# Interface mutations in a minibinder against an archaeal peptidase C39-like protein

The starting design was an 82-residue minibinder that laid its second and third helices across a loop-rich surface of an archaeal peptidase C39-like domain-containing protein. All structures and binding outcomes described here were predicted, not measured.

Target sequence: MTKTDISLALNSKYIPLVQKPSCCNVTCLQMILYRRGFGLFDQQELAKFFKINVGKDEVKSFNIKLDVYVATNNDEGLKTIDSEKIINQFFKEKNINLNAKAFIYSKISNLKEFLIENIKNNNDLWLEYKTHKIHGDKLIHDNVIESVKTISGKTKITLVDPYWEYKPRLDISIEDLEESISDKFGRETGFIVISKK

Starting design: MHRLPKMREDATHDELRASAKALLEQAREALREDPGNPKLEAVIEQVEAVLFHLAAGPTPDQIRIAREYLNQALDQFYKIVS

Predicted structure:
Amino acid sequence: MTKTDISLALNSKYIPLVQKPSCCNVTCLQMILYRRGFGLFDQQELAKFFKINVGKDEVKSFNIKLDVYVATNNDEGLKTIDSEKIINQFFKEKNINLNAKAFIYSKISNLKEFLIENIKNNNDLWLEYKTHKIHGDKLIHDNVIESVKTISGKTKITLVDPYWEYKPRLDISIEDLEESISDKFGRETGFIVISKK
Amino acid sequence: MHRLPKMREDATHDELRASAKALLEQAREALREDPGNPKLEAVIEQVEAVLFHLAAGPTPDQIRIAREYLNQALDQFYKIVS
Repeated sequence: MTKTDISLALNSKYIPLVQKPSCCNVTCLQMILYRRGFGLFDQQELAKFFKINVGKDEVKSFNIKLDVYVATNNDEGLKTIDSEKIINQFFKEKNINLNAKAFIYSKISNLKEFLIENIKNNNDLWLEYKTHKIHGDKLIHDNVIESVKTISGKTKITLVDPYWEYKPRLDISIEDLEESISDKFGRETGFIVISKK
Repeated sequence: MHRLPKMREDATHDELRASAKALLEQAREALREDPGNPKLEAVIEQVEAVLFHLAAGPTPDQIRIAREYLNQALDQFYKIVS
């Protein structure tokens, strides 16, 4: 190993949970809350709190009533990167001592250092990214970053994903991550960082 | 292998624990036959979490949540091995 090699992981693992349709964001929150010892939250109740838009044909996947929304006429749900306020409102309402902060790609001066610093501090890195490069389809999707490794100058990160067709865990290069949050494949995205308050 | 049924909304704590233990055994056997399968590893992790919650003197709300996640794990497991 060179003197610049790094192998960092969060102090506890995510349990890969399976999302319901349109629920990648709230399932990421489920995984975060469970890793931090708050237990298993109900995905459908989170979907209701965050007012997740579901398609008419998808509403049957839910045991509770959600607002039905026609995705073709409006953007589906709130963008995760724009959700800092409602995430913090949820934490306040549930007396959860956590803080959410949004970081869009253009506000991150060094992605590698950003990832390393947050993992060192045991902060959750809740990622929103475009799937084009990594998965070859055309979605905007959420997952969480569990670890960062730099070996012989190559940096890889471990994604834990609520859409198991993308694999529950997948290692990707930081270069692919950077392309996937930049404006290359659509709007810029980035991270919600969850930290202890 | 015997396909385990979806848990009913009125399943008891004991029924949930028994089903979770049975699924865990099936998933561990499947993983021994397909080592390193990340979906099987994820099912096992999820069922272990369900069993943890059921062993901790669960409230009715924790039982309901554990049933939902056990049913998710059942559905995913049988998609893997079918």

Binder helix 2 ran along target Pro168, Trp164, Ile15 to Leu17, Tyr34 and Leu40, and formed a salt bridge with target Arg169. Helix 3 covered target Leu17, Val18, Leu40 and Trp164, while binder Arg64 paired with target Asp42 and Glu45. Each variant carried one binder mutation and was compared with the working design, the best at that point.

## 1. Glu45Phe

With Glu45Phe in helix 2, predicted binding was far weaker than for the working design. The binder's glutamate had rested against target Ile15 and paired with target Arg169, whereas the variant could not be placed reliably. Exchanging that charge for a bulky ring was a likely cause.

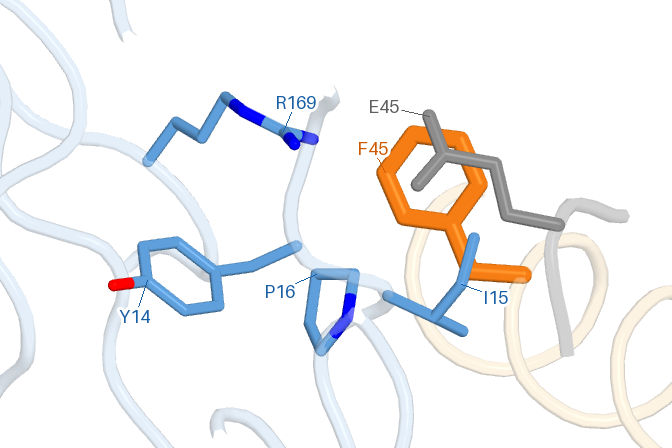
Binder Glu45Phe beside target Ile15, Pro16 and Arg169, with the old side chain gray, the new one orange and target residues blue. Each close-up shows one of several predicted models, with close polar atoms joined by dashes; only those that persist from model to model count as bonds in the text.

## 2. Tyr69Ile

Tyr69Ile, in helix 3, left predicted binding about as it was and was not adopted. Isoleucine still touched target Leu40, but lost the tyrosine's contact with target Leu17 and its hydrogen bonds to target Gln30 and the Phe41 backbone. A new contact between binder Gln46 and target Trp164 may have compensated, or those bonds may have contributed little.

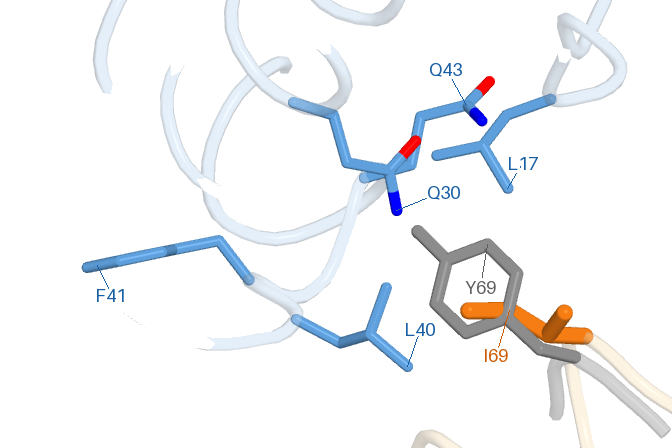
Binder Tyr69Ile with target Leu17, Gln30, Leu40 and Phe41.

## 3. Ile65Phe

The Ile65Phe variant, modelled with the target, appeared to be a far weaker binder. Isoleucine in helix 3 had made a nonpolar contact with target Leu40, and its replacement yielded no dependable complex. Phenylalanine is also hydrophobic, so its larger, flatter shape was the probable difficulty.

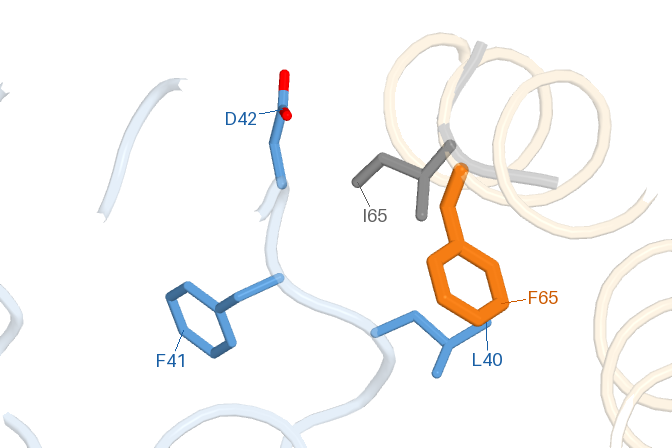
The Ile65Phe variant laid onto the earlier design's pose, near target Leu40, Phe41 and Asp42.

## 4. Glu68Leu

For the Glu68Leu variant, predicted binding deteriorated sharply. The helix 3 glutamate had lain close to target Asp42, another negative charge, yet removing this apparent repulsion left the binding arrangement uncertain. The contacts did not explain the loss.

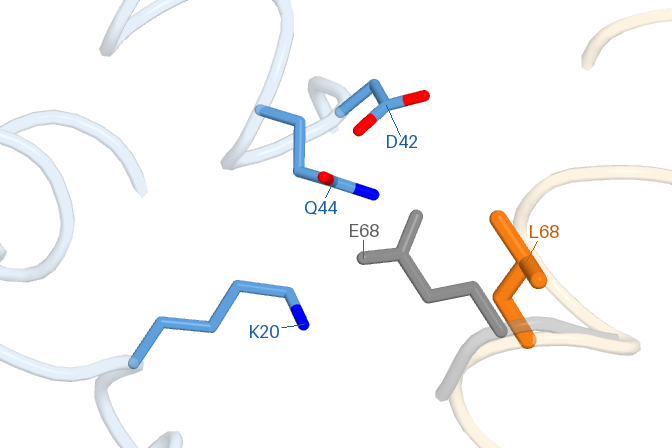
Binder Glu68Leu with target Lys20, Asp42 and Gln44.

## 5. His53Leu

With His53Leu in helix 2, computed binding was far weaker. Leucine met target Leu40 as histidine had, but contacts shifted further along the helix. Binder Lys39 and Ala42 left target Pro168, which instead met binder Glu41 and Glu45, and Ala42 also lost target Pro16. A purely nonpolar side chain here may have seated the helix less favorably.

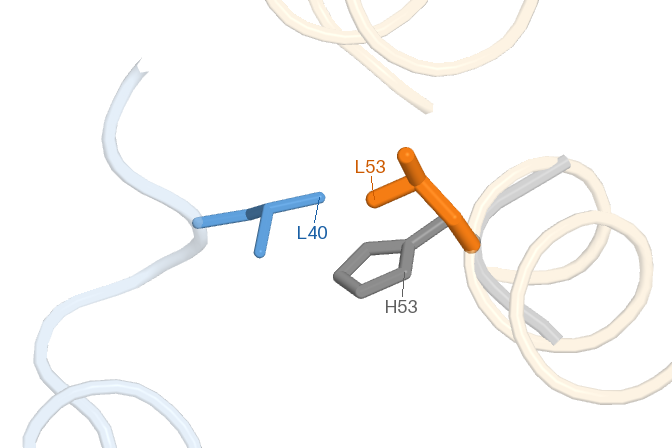
Binder His53Leu beside target Leu40, with the old binder laid onto the new pose.

## 6. Gln76Ile

Gln76Ile, in helix 3, weakened predicted binding. Both side chains lay against target Val18 and Trp164, so the contacts offered no clear cause. Hydrophobic neighbors were apparently not enough to make isoleucine a better fit than glutamine.

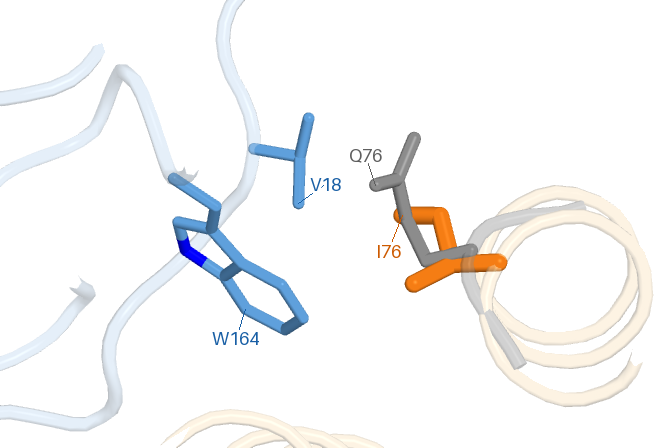
Binder Gln76Ile with target Val18 and Trp164.

## 7. Glu68Lys

The modelled Glu68Lys variant seemed a far weaker binder. Lysine could in principle have paired with target Asp42, but no reliable bound arrangement emerged. Since both removing and reversing the charge were costly, glutamate may have served another role, perhaps within the binder itself.

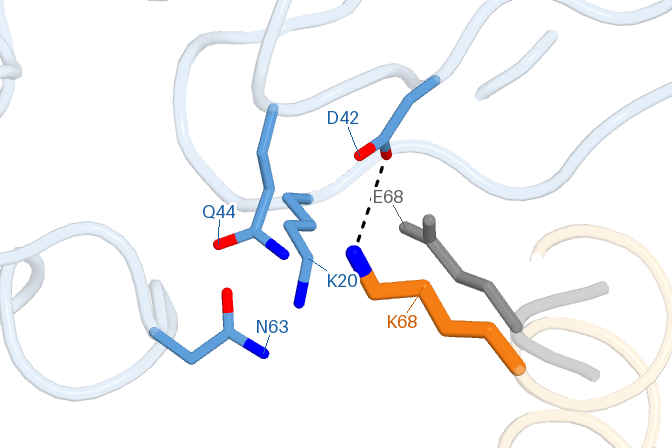
Binder Glu68Lys with target Lys20, Asp42, Gln44 and Asn63.

## 8. Gln72Glu

For the Gln72Glu variant, expected binding fell steeply. The helix 3 glutamine had leaned on target Val18 and hydrogen-bonded to its backbone, whereas glutamate only grazed it. Glutamate has a similar shape but lacks the amide's hydrogen-bond donor and adds a charge, and either difference could have mattered.

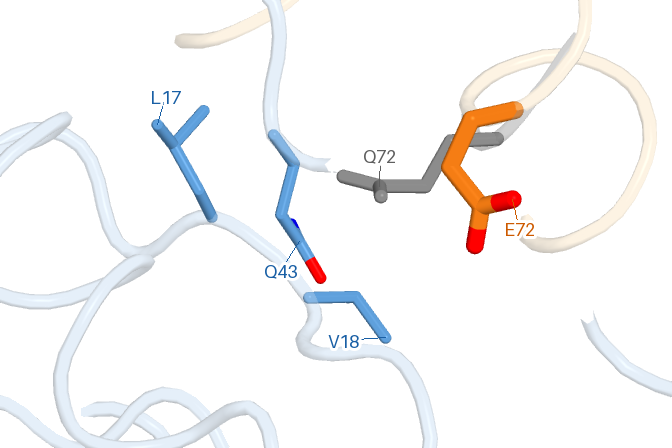
Binder Gln72Glu with target Leu17, Val18 and Gln43.

## 9. Glu45Asp

With Glu45Asp in place, predicted binding was weaker. Aspartate preserved both the contact with target Ile15 and the salt bridge to target Arg169. Being one methylene shorter, it may have made them with poorer geometry, suggesting that reach mattered alongside charge.

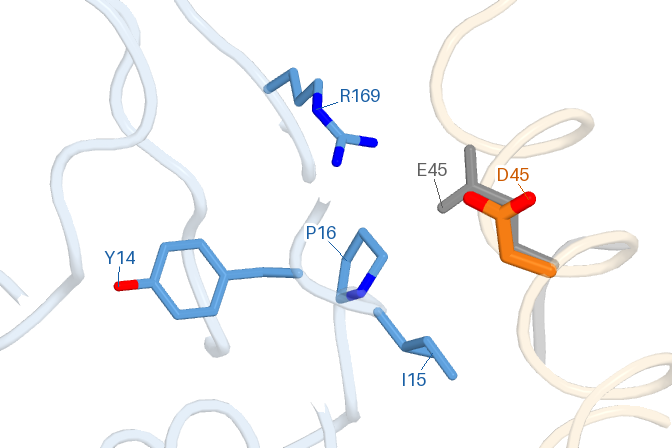
Binder Glu45Asp with target Ile15, Pro16 and Arg169.

## 10. Gln72Ala

Gln72Ala greatly weakened computed binding. Alanine lost the hydrogen bond to the backbone of target Val18 and scarcely reached that residue. Together with Gln72Glu, this suggested a preference for a neutral amide, without establishing that the bond itself was responsible.

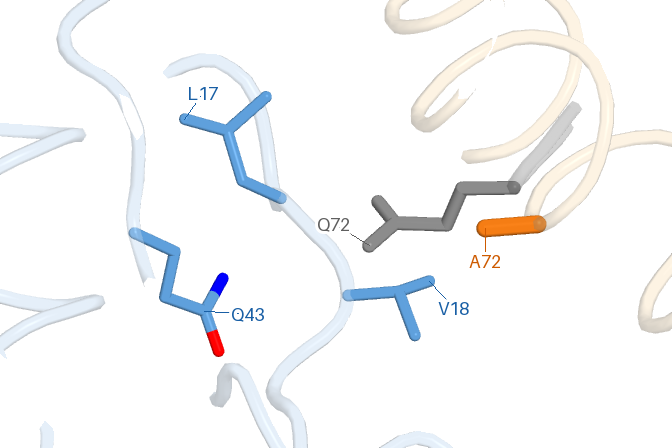
Binder Gln72Ala with target Leu17, Val18 and Gln43.

## 11. His53Glu

The His53Glu variant, modelled with the target, appeared to be a stronger binder and became the working design. Histidine had touched target Leu40, whereas glutamate lay against target Tyr34 and hydrogen-bonded to it. A carboxylate is a good acceptor for a tyrosine hydroxyl, which may explain why glutamate helped where leucine had not.

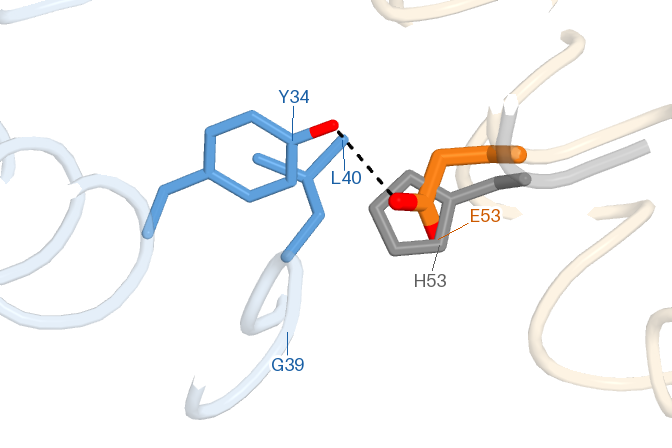
Binder His53Glu with target Tyr34, Gly39 and Leu40.

## 12. Gln76Asn

For Gln76Asn, added to the design carrying Glu53, predicted binding deteriorated. The shorter amide kept target Trp164 but no longer reached target Val18. Binder Ala42 and Val43 also lost target Trp164, while binder Lys39 traded a salt bridge with target Glu165 for contact with that tryptophan and a hydrogen bond to its backbone. The losses apparently outweighed the gains, which included a bond from binder Gln46 to the target Pro16 backbone.

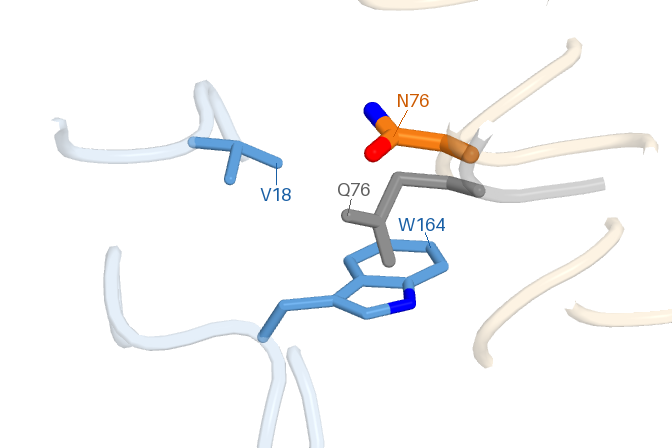
Binder Gln76Asn with target Val18 and Trp164.

## 13. Glu45Leu

With Glu45Leu in place, computed binding was weaker. Leucine retained target Ile15 but could not pair with target Arg169. Elsewhere, binder Glu53 moved from target Tyr34 to Leu40, and binder Lys39 from target Glu165 to the Trp164 backbone. The substitutions at binder position 45 together suggested that glutamate's charge and length both contributed.

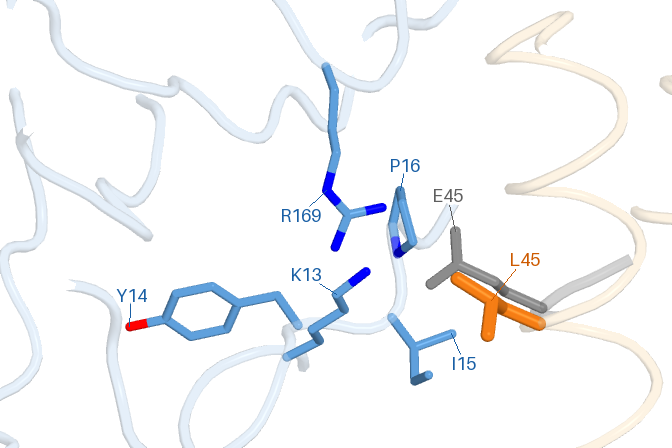
Binder Glu45Leu with target Ile15, Pro16 and Arg169.

## 14. Gln72Asn

Gln72Asn strengthened predicted binding and was carried forward with His53Glu. In the working design, glutamine had only brushed target Val18, and asparagine made no consistent target contact. Binder Pro38 gained target Pro168, binder Lys39 switched from target Glu165 to Trp164, and binder Ala42 and Val43 lost that tryptophan. Much the same shift had accompanied the unfavorable Gln76Asn, so it could not alone explain the gain, which was probably indirect.

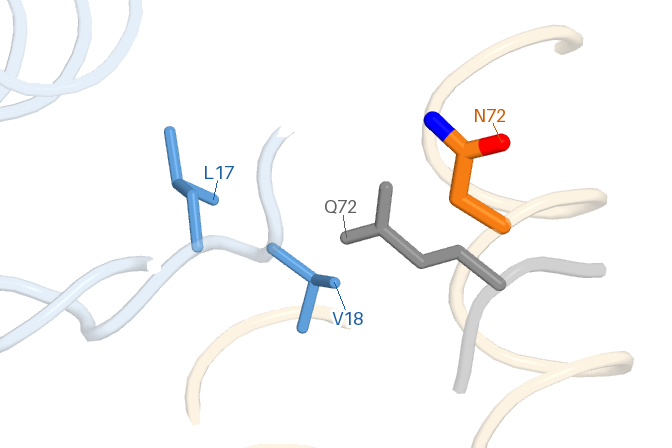
Binder Gln72Asn with target Leu17 and Val18.

## 15. Gln76Tyr

The modelled Gln76Tyr variant seemed a far weaker binder and was not kept. Tyrosine still met target Val18 and Trp164, and binder Glu45 gained target Pro16. However, binder Lys39 no longer lay against target Trp164, and binder Ile65 lost target Phe41. The larger ring may have disturbed the seating of both helices.

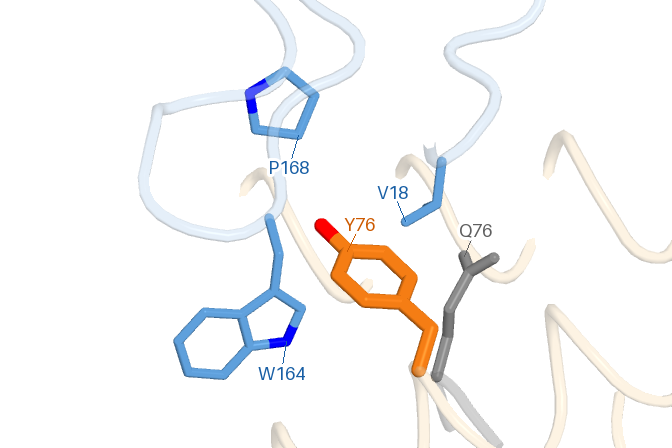
Binder Gln76Tyr with target Val18, Trp164 and Pro168.

## The final design and what the target favored

The best design combined His53Glu and Gln72Asn. It was predicted to bind far more strongly than the starting design, with a confidently modelled interface.

Final design: MHRLPKMREDATHDELRASAKALLEQAREALREDPGNPKLEAVIEQVEAVLFELAAGPTPDQIRIAREYLNNALDQFYKIVS

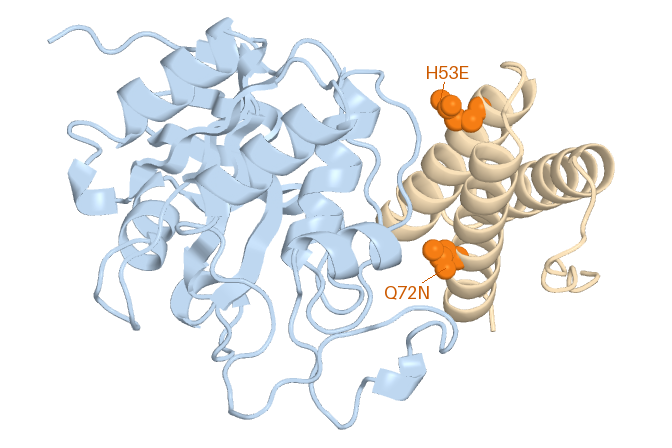
The whole final complex, with the target pale blue, the binder pale orange and the changed side chains, Glu53 and Asn72, as orange spheres.

On binder helix 2, the predictions favored glutamate at position 45, with the reach and charge to cover target Ile15 and pair with target Arg169. They also favored glutamate over histidine or leucine at 53, where it finally lay against target Tyr34 and Leu40, although its hydrogen bond did not persist.

On helix 3, they favored isoleucine at 65 against target Leu40 and Phe41, and glutamine at 76 spanning target Val18 and Trp164. Glutamate was preferred at 68 despite the nearby target Asp42. Position 72 suited a neutral amide, with asparagine preferred in the presence of Glu53, while 69 accepted either tyrosine or isoleucine. Binder Lys39, Ala42, Gln46, Ala49 and the salt-bridging Arg64 also formed part of the interface, but were not varied.

Overall, the predictions argued against aromatic rings at binder positions 45, 65 and 76, shorter side chains at 45 and 76, leucine or lysine at 68, and alanine or glutamate at 72. Even beside the target's hydrophobic residues, they favored polar side chains of suitable length at 45, 53 and 76 over nonpolar replacements.